# Designing a minibinder against a MULE transposase domain

A tryptophan stood out in this site, set in a strand near the start of the target chain, with phenylalanines, arginines and tyrosines in the surrounding loops and helices. The target was a MULE transposase domain-containing protein from Hypocreales, possibly just one domain of it, and the binder was a 77-residue miniprotein. Every structure and every statement about binding here came from computational prediction, not from measurement.

Target sequence: MVGLVWTFPYCIRMWRRFPEVVSFDNTYNTNRFKLPLFQVTGQTCLGTVFNAAFGLIDKERLEGFQFLTNGVRTLLDRYSIRTPDVVITDFDDQMKKTLGV

Starting binder: GLYYVPEIFELENGEKVDVETLFEDESDEELSDEELIELAKEAAKESYEIFKELFPDYKVLGIKVKFNDYLFKLKLN

A model of the two together, with the target as the first chain:
Amino acid sequence: MVGLVWTFPYCIRMWRRFPEVVSFDNTYNTNRFKLPLFQVTGQTCLGTVFNAAFGLIDKERLEGFQFLTNGVRTLLDRYSIRTPDVVITDFDDQMKKTLGV
Amino acid sequence: GLYYVPEIFELENGEKVDVETLFEDESDEELSDEELIELAKEAAKESYEIFKELFPDYKVLGIKVKFNDYLFKLKLN
Repeated sequence: MVGLVWTFPYCIRMWRRFPEVVSFDNTYNTNRFKLPLFQVTGQTCLGTVFNAAFGLIDKERLEGFQFLTNGVRTLLDRYSIRTPDVVITDFDDQMKKTLGV
Repeated sequence: GLYYVPEIFELENGEKVDVETLFEDESDEELSDEELIELAKEAAKESYEIFKELFPDYKVLGIKVKFNDYLFKLKLN
């Protein structure tokens, strides 16, 4: 397995309401899998952060980051959530373009 | 090659979790649909074990997998 992307129904409900900003945050994880956990987050109109999706990749390499961004694009399309106005990430500019920013 | 395996985890509380698993087969050989389906089943079991570890308060009753126009359900151990 190279990667995993998932979301919960409550995450989608928040995401549909506040689609404008999407952030990708790497959280060091002490889970027994020792794999990087990424949180895909959005912001409410009050600036409160919420989880939109979660991702796990087995290595911090181009294929893993591409899978993560493709997974987010798939979720946006599946739930008819509009393209974000702002994407905040440490990824390079090419991966930001994949998300439509 | 890289294979995207879309899944739905059906939870005990009635909610459904959308899961996308990326699986890599390192073989240079072209695989049959049956072989790819078996790899997709293995990927889904692996994602289930990871989800269980990360979110132990959520009980998964079933997993549906849609792969290459096939829809199948996994038995959980």

Each design made one swap in the incumbent, the best binder up to that point, and was compared with it.

## The binder's second strand and the target helices

The first swap, Glu20→Ile in the binder's second strand, was predicted to strengthen binding. The glutamate had formed a salt bridge with target Arg78. Isoleucine instead lay against target Phe67 and Thr74 and made a backbone hydrogen bond with target Val5. Elsewhere, binder Tyr4 met target Asn70, while binder Glu24 left target Val2. A branched, nonpolar side chain probably suited both the strand and its greasy neighbors. This design became the incumbent.

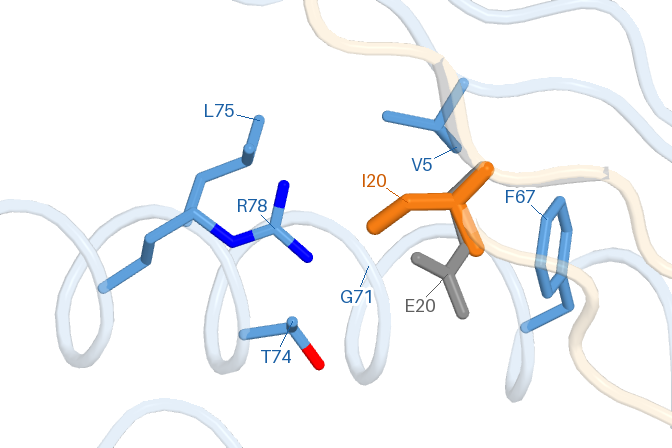
Glu20→Ile near target Val5, Phe67, Thr74 and Arg78, with the old side chain gray, the new one orange and target residues blue. Only one of the repeated predictions is pictured each time, with dashes for its possible hydrogen bonds; the text goes by what most predictions agree on, which may be fewer bonds.

Asp18→Tyr was predicted to be severely damaging. The aspartate had made a backbone hydrogen bond with target Thr7 and a salt bridge with Arg78, and it both hydrogen-bonded to and rested against Tyr79. The variant could not be placed reliably on the target, so its contacts were unknown. Losing the charge, adding bulk, or both may have been responsible.

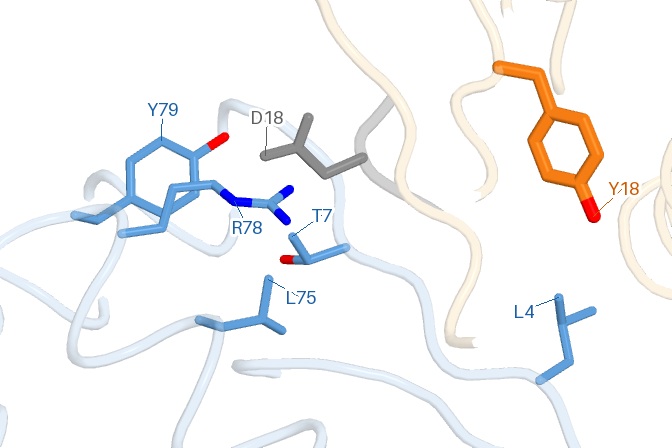
Asp18→Tyr, laid onto the earlier design's pose, near target Thr7, Arg78 and Tyr79.

## The binder helix opposite Arg32

With Glu49→Asp, the modelled interaction stayed about the same. The glutamate, in the binder's helix, had formed a salt bridge with Arg32 in a target loop. The shorter aspartate only grazed Arg32 and Phe33, which suggested that the bridge contributed little.

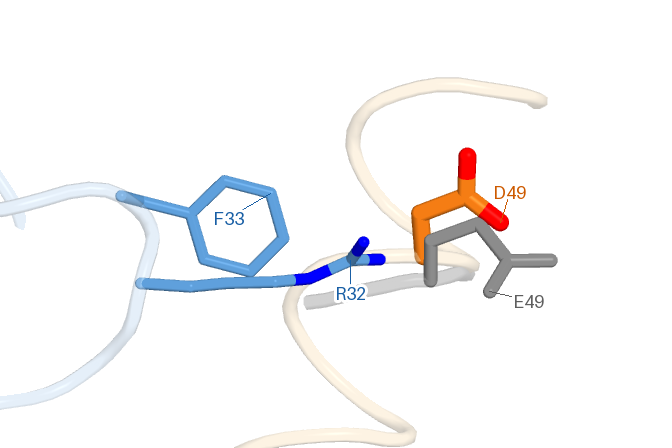
Glu49→Asp beside target Arg32 and Phe33.

Glu49→Tyr was also predicted to be tolerated. Tyrosine removed the charge altogether and made only faint contact with target Arg32, further evidence that this ion pair was dispensable. The incumbent kept Glu49.

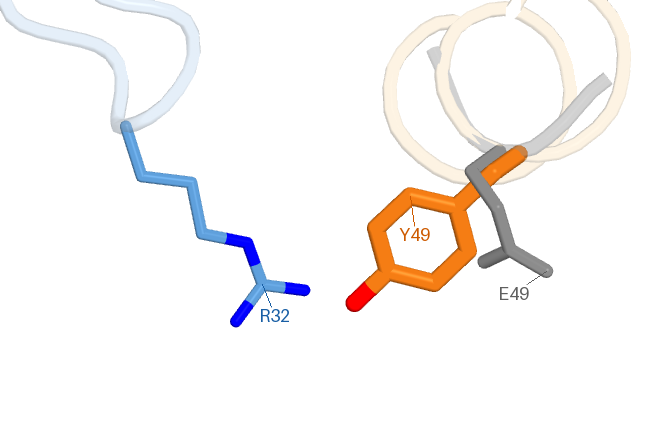
Glu49→Tyr beside target Arg32.

## The second strand near Thr7 and Pro9

Asp18→Lys was expected to reduce affinity sharply. Lysine preserved the backbone bond to target Thr7 and still leaned on Tyr79, but it lost the hydrogen bond to that tyrosine and put a positive charge near Arg78. Trading attraction for repulsion was the likely cost, and Asp18 stayed.

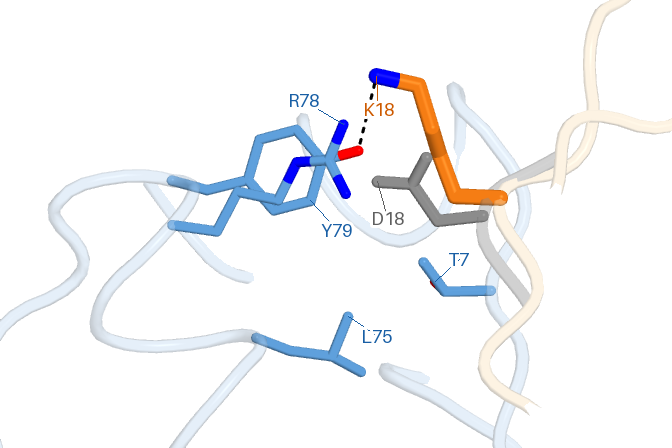
Asp18→Lys among target Thr7, Leu75, Arg78 and Tyr79.

Glu15→Gln left predicted binding essentially unchanged. Both side chains rested against target Pro9, a contact that apparently did not depend on charge.

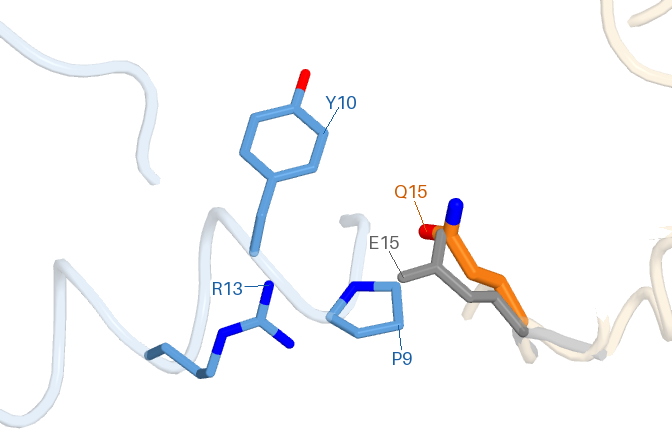
Glu15→Gln near target Pro9, Tyr10 and Arg13.

Next door, Lys16→Glu was predicted to be tolerated as well. Either residue merely brushed target Pro9, so the reversed charge had little to act on. Neither of these swaps was kept.

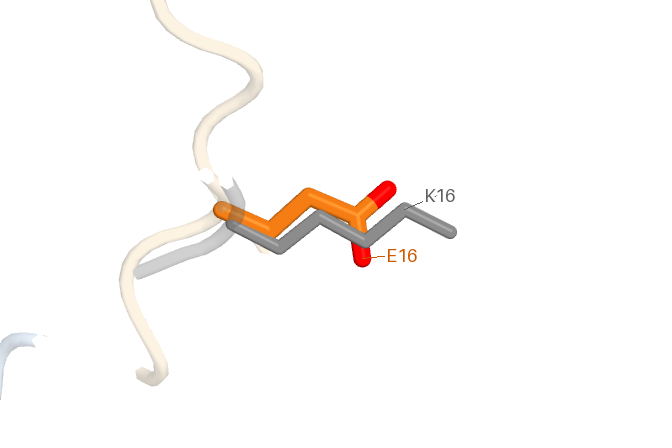
Lys16→Glu, with no target residue close enough to be drawn.

## The aromatic patch at Trp6 and Phe8

Phe55→Trp, in a binder loop, made no appreciable difference to the modelled interaction. Phenylalanine had lain against target Trp6 and Phe8. Tryptophan kept those contacts and reached target Phe54, while binder Phe51 gained contact with Trp6. The extra surface brought no evident benefit, and the swap was set aside.

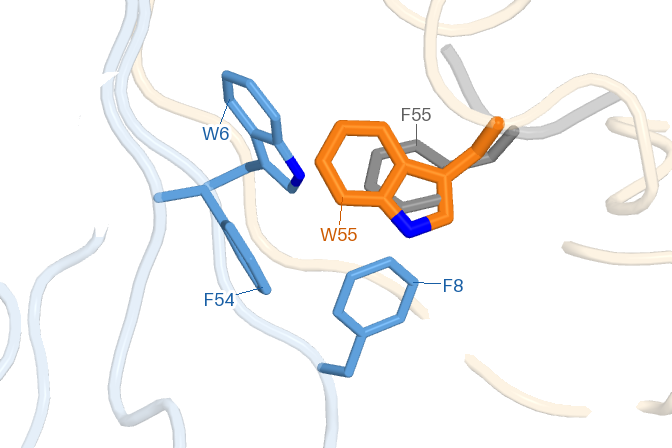
Phe55→Trp against target Trp6, Phe8 and Phe54.

The modelled interaction got stronger with Phe55→His. Histidine retained the ring contacts with target Trp6 and Phe8 and added a hydrogen bond to Trp6. Binder Phe51 again met Trp6, but that had also happened with tryptophan, so the hydrogen bond was the more plausible source of the gain. His55 joined Ile20 in the incumbent.

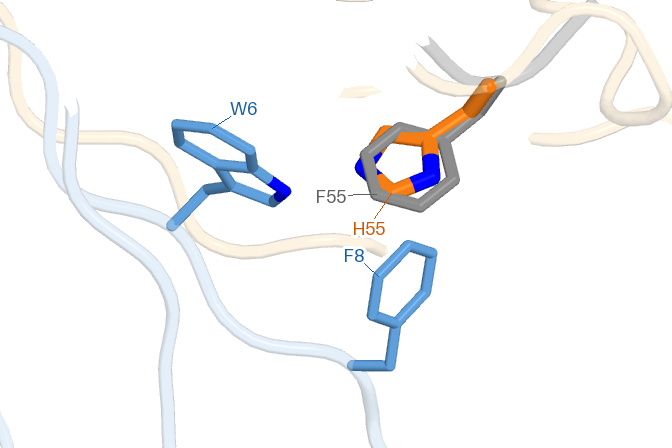
Phe55→His against target Trp6 and Phe8.

Phe51→Thr was predicted to weaken binding. From the binder's helix, the phenylalanine had covered both Trp6 and Phe8 of the target, whereas threonine reached only Trp6. A small, polar side chain seemed unable to span the aromatic patch, and Phe51 was retained.

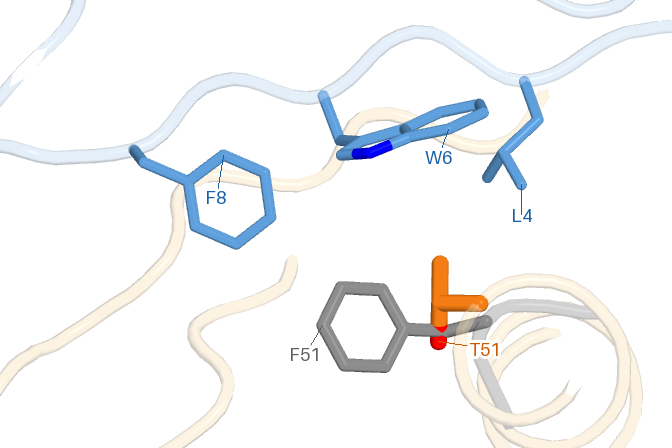
Phe51→Thr near target Leu4, Trp6 and Phe8.

Leu54→Phe was expected to leave affinity about where it was. The binder's leucine had touched target Trp6, and the larger ring also reached Asn31, Leu37 and Leu56. The contacts did not explain why this wider footprint failed to help, and leucine remained.

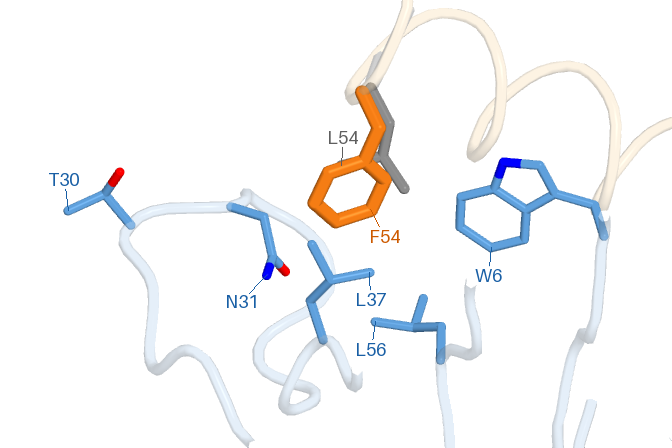
Leu54→Phe among target Trp6, Asn31, Leu37 and Leu56.

## The binder strands near Val2 and Arg78

Leu2→Met, in the binder's first strand, was predicted to be neutral. Leucine had only skimmed target Val2 and Glu63, and the longer methionine settled against both. These contacts probably mattered little, and the incumbent was unchanged.

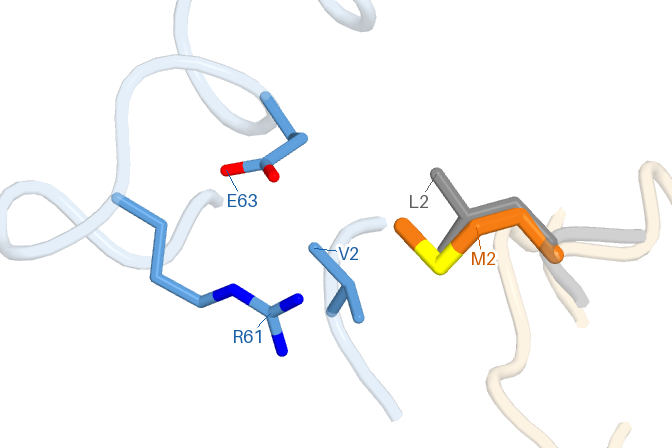
Leu2→Met near target Val2, Arg61 and Glu63.

Pro6→Asp, in the same strand, was expected to enhance affinity. Proline had scarcely reached target Arg78, but aspartate formed a salt bridge with it, joining binder Asp18 at that arginine. The gain came despite binder Tyr4 losing a hydrogen bond to target Asn70 and binder Phe23 leaving target Met1. The new ion pair was the likeliest cause, though removing a proline from a strand may also have helped. Asp6 was carried forward.

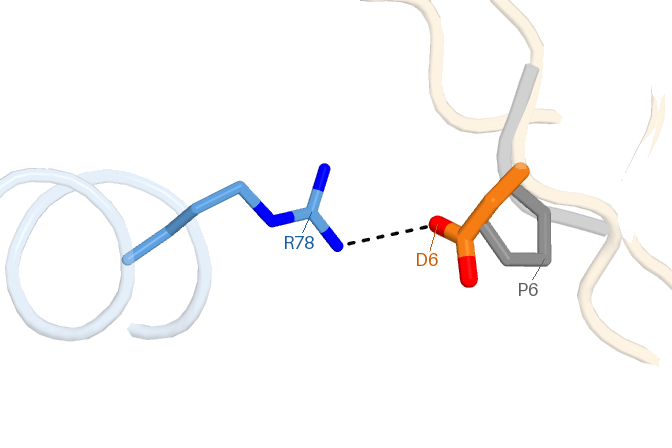
Pro6→Asp beside target Arg78.

With Asp18→Arg, the modelled interaction got weaker. The backbone bond to target Thr7 survived, but the salt bridge and the contacts with Tyr79 did not. Arginine lay against target Arg78, bringing like charges together. As with tyrosine and lysine, the loss of the carboxylate was a plausible cause, and the swap was dropped.

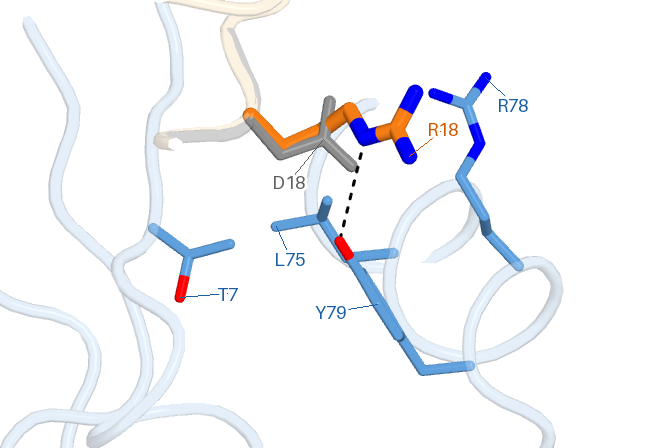
Asp18→Arg among target Thr7, Leu75, Arg78 and Tyr79.

## The nonpolar face from Met1 to Phe8

Leu54→Phe, now made in the incumbent carrying Asp6, again had no clear effect on predicted binding. Leucine here touched target Trp6 and Asn31, and phenylalanine added Leu37 and Leu56. The position seemed to have room for a ring without needing one.

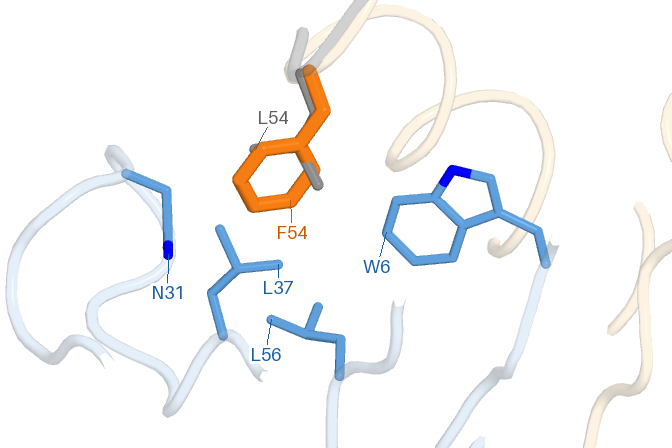
Leu54→Phe in the Asp6 binder, near target Trp6, Asn31, Leu37 and Leu56.

Ile50→Val was predicted to be tolerated. The smaller helix residue kept target Leu4 and Phe33 and exchanged Met1 for Leu56. Elsewhere, binder Tyr4 regained its hydrogen bond to target Asn70, and binder Ile20 and Leu22 met target Gly71 and Gly3, respectively. Either branched side chain appeared adequate, and the incumbent kept both Ile50 and Leu54.

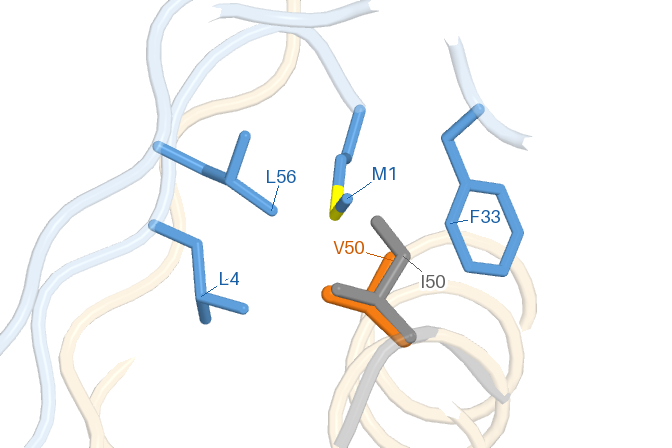
Ile50→Val among target Met1, Leu4, Phe33 and Leu56.

For Tyr58→Ser, expected affinity hardly moved. The loop tyrosine had rested on target Phe8, which serine only just reached. Meanwhile binder Tyr4 hydrogen-bonded to target Asn70, and binder Asp18 pressed against target Arg78. Either these changes compensated or the ring had contributed little; the swap was not kept.

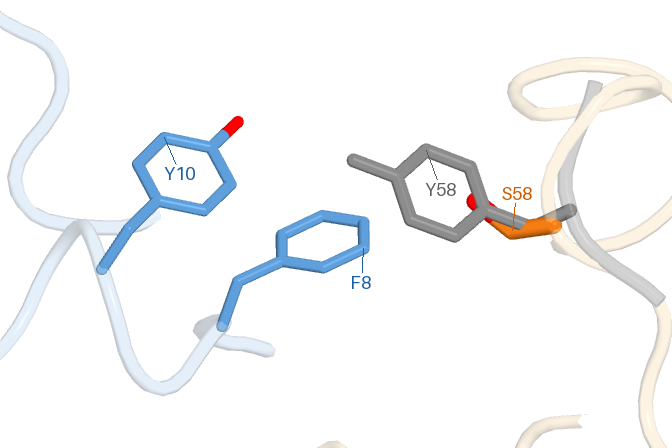
Tyr58→Ser near target Phe8 and Tyr10.

Thr21→Ser was predicted neither to strengthen nor to weaken binding. Threonine had sat against target Met1, whereas serine made only glancing contact with Met1, Gly3, Leu4 and Phe67. Binder Glu49 regained a salt bridge with target Arg32, and binder Glu46 lost a hydrogen bond to the backbone of target Met1. The threonine methyl group seemed unimportant, and the incumbent stood.

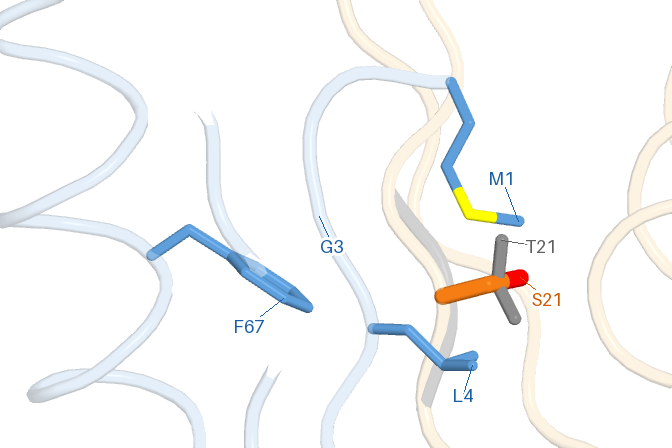
Thr21→Ser near target Met1, Gly3, Leu4 and Phe67.

## What the predictions favored

The best design carried Pro6→Asp/Glu20→Ile/Phe55→His. It was predicted to bind far more strongly than the starting binder, and its interface was modelled with confidence.

Final binder: GLYYVDEIFELENGEKVDVITLFEDESDEELSDEELIELAKEAAKESYEIFKELHPDYKVLGIKVKFNDYLFKLKLN

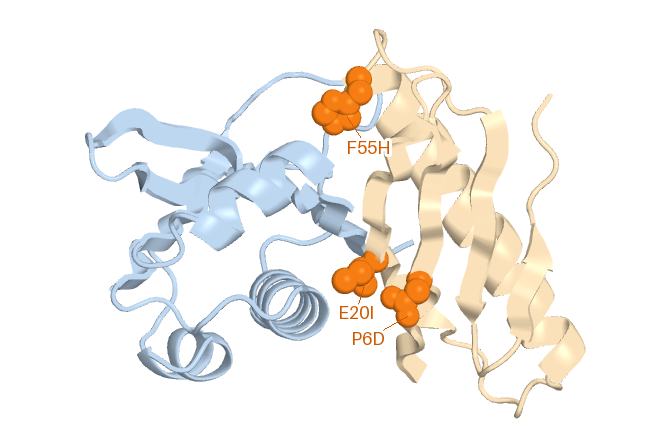
The whole final complex, with the target pale blue, the binder pale orange and the side chains that differ from the start as orange spheres.

The predictions favored a binder strand paired with the target's N-terminal strand, through backbone hydrogen bonds from binder Asp18, Ile20 and Leu22. Position 20 did better with a branched, nonpolar side chain, which in the final model lay against target Thr74 and Leu75. Target Arg78 was best met by aspartates at binder positions 6 and 18, the latter also bonding to target Tyr79. Over target Trp6 and Phe8, the models preferred a large ring at binder position 51 and, at 55, a compact ring able to form a hydrogen bond.

Binder positions 50 and 54 accepted the alternative nonpolar residues tried, and the swaps at 2, 15, 16, 21, 49 and 58 changed little. Extra bulk at 54 or 55 earned no predicted gain. The changes to avoid, by these predictions, were a small polar residue at 51 and, above all, a positive or bulky residue in place of Asp18.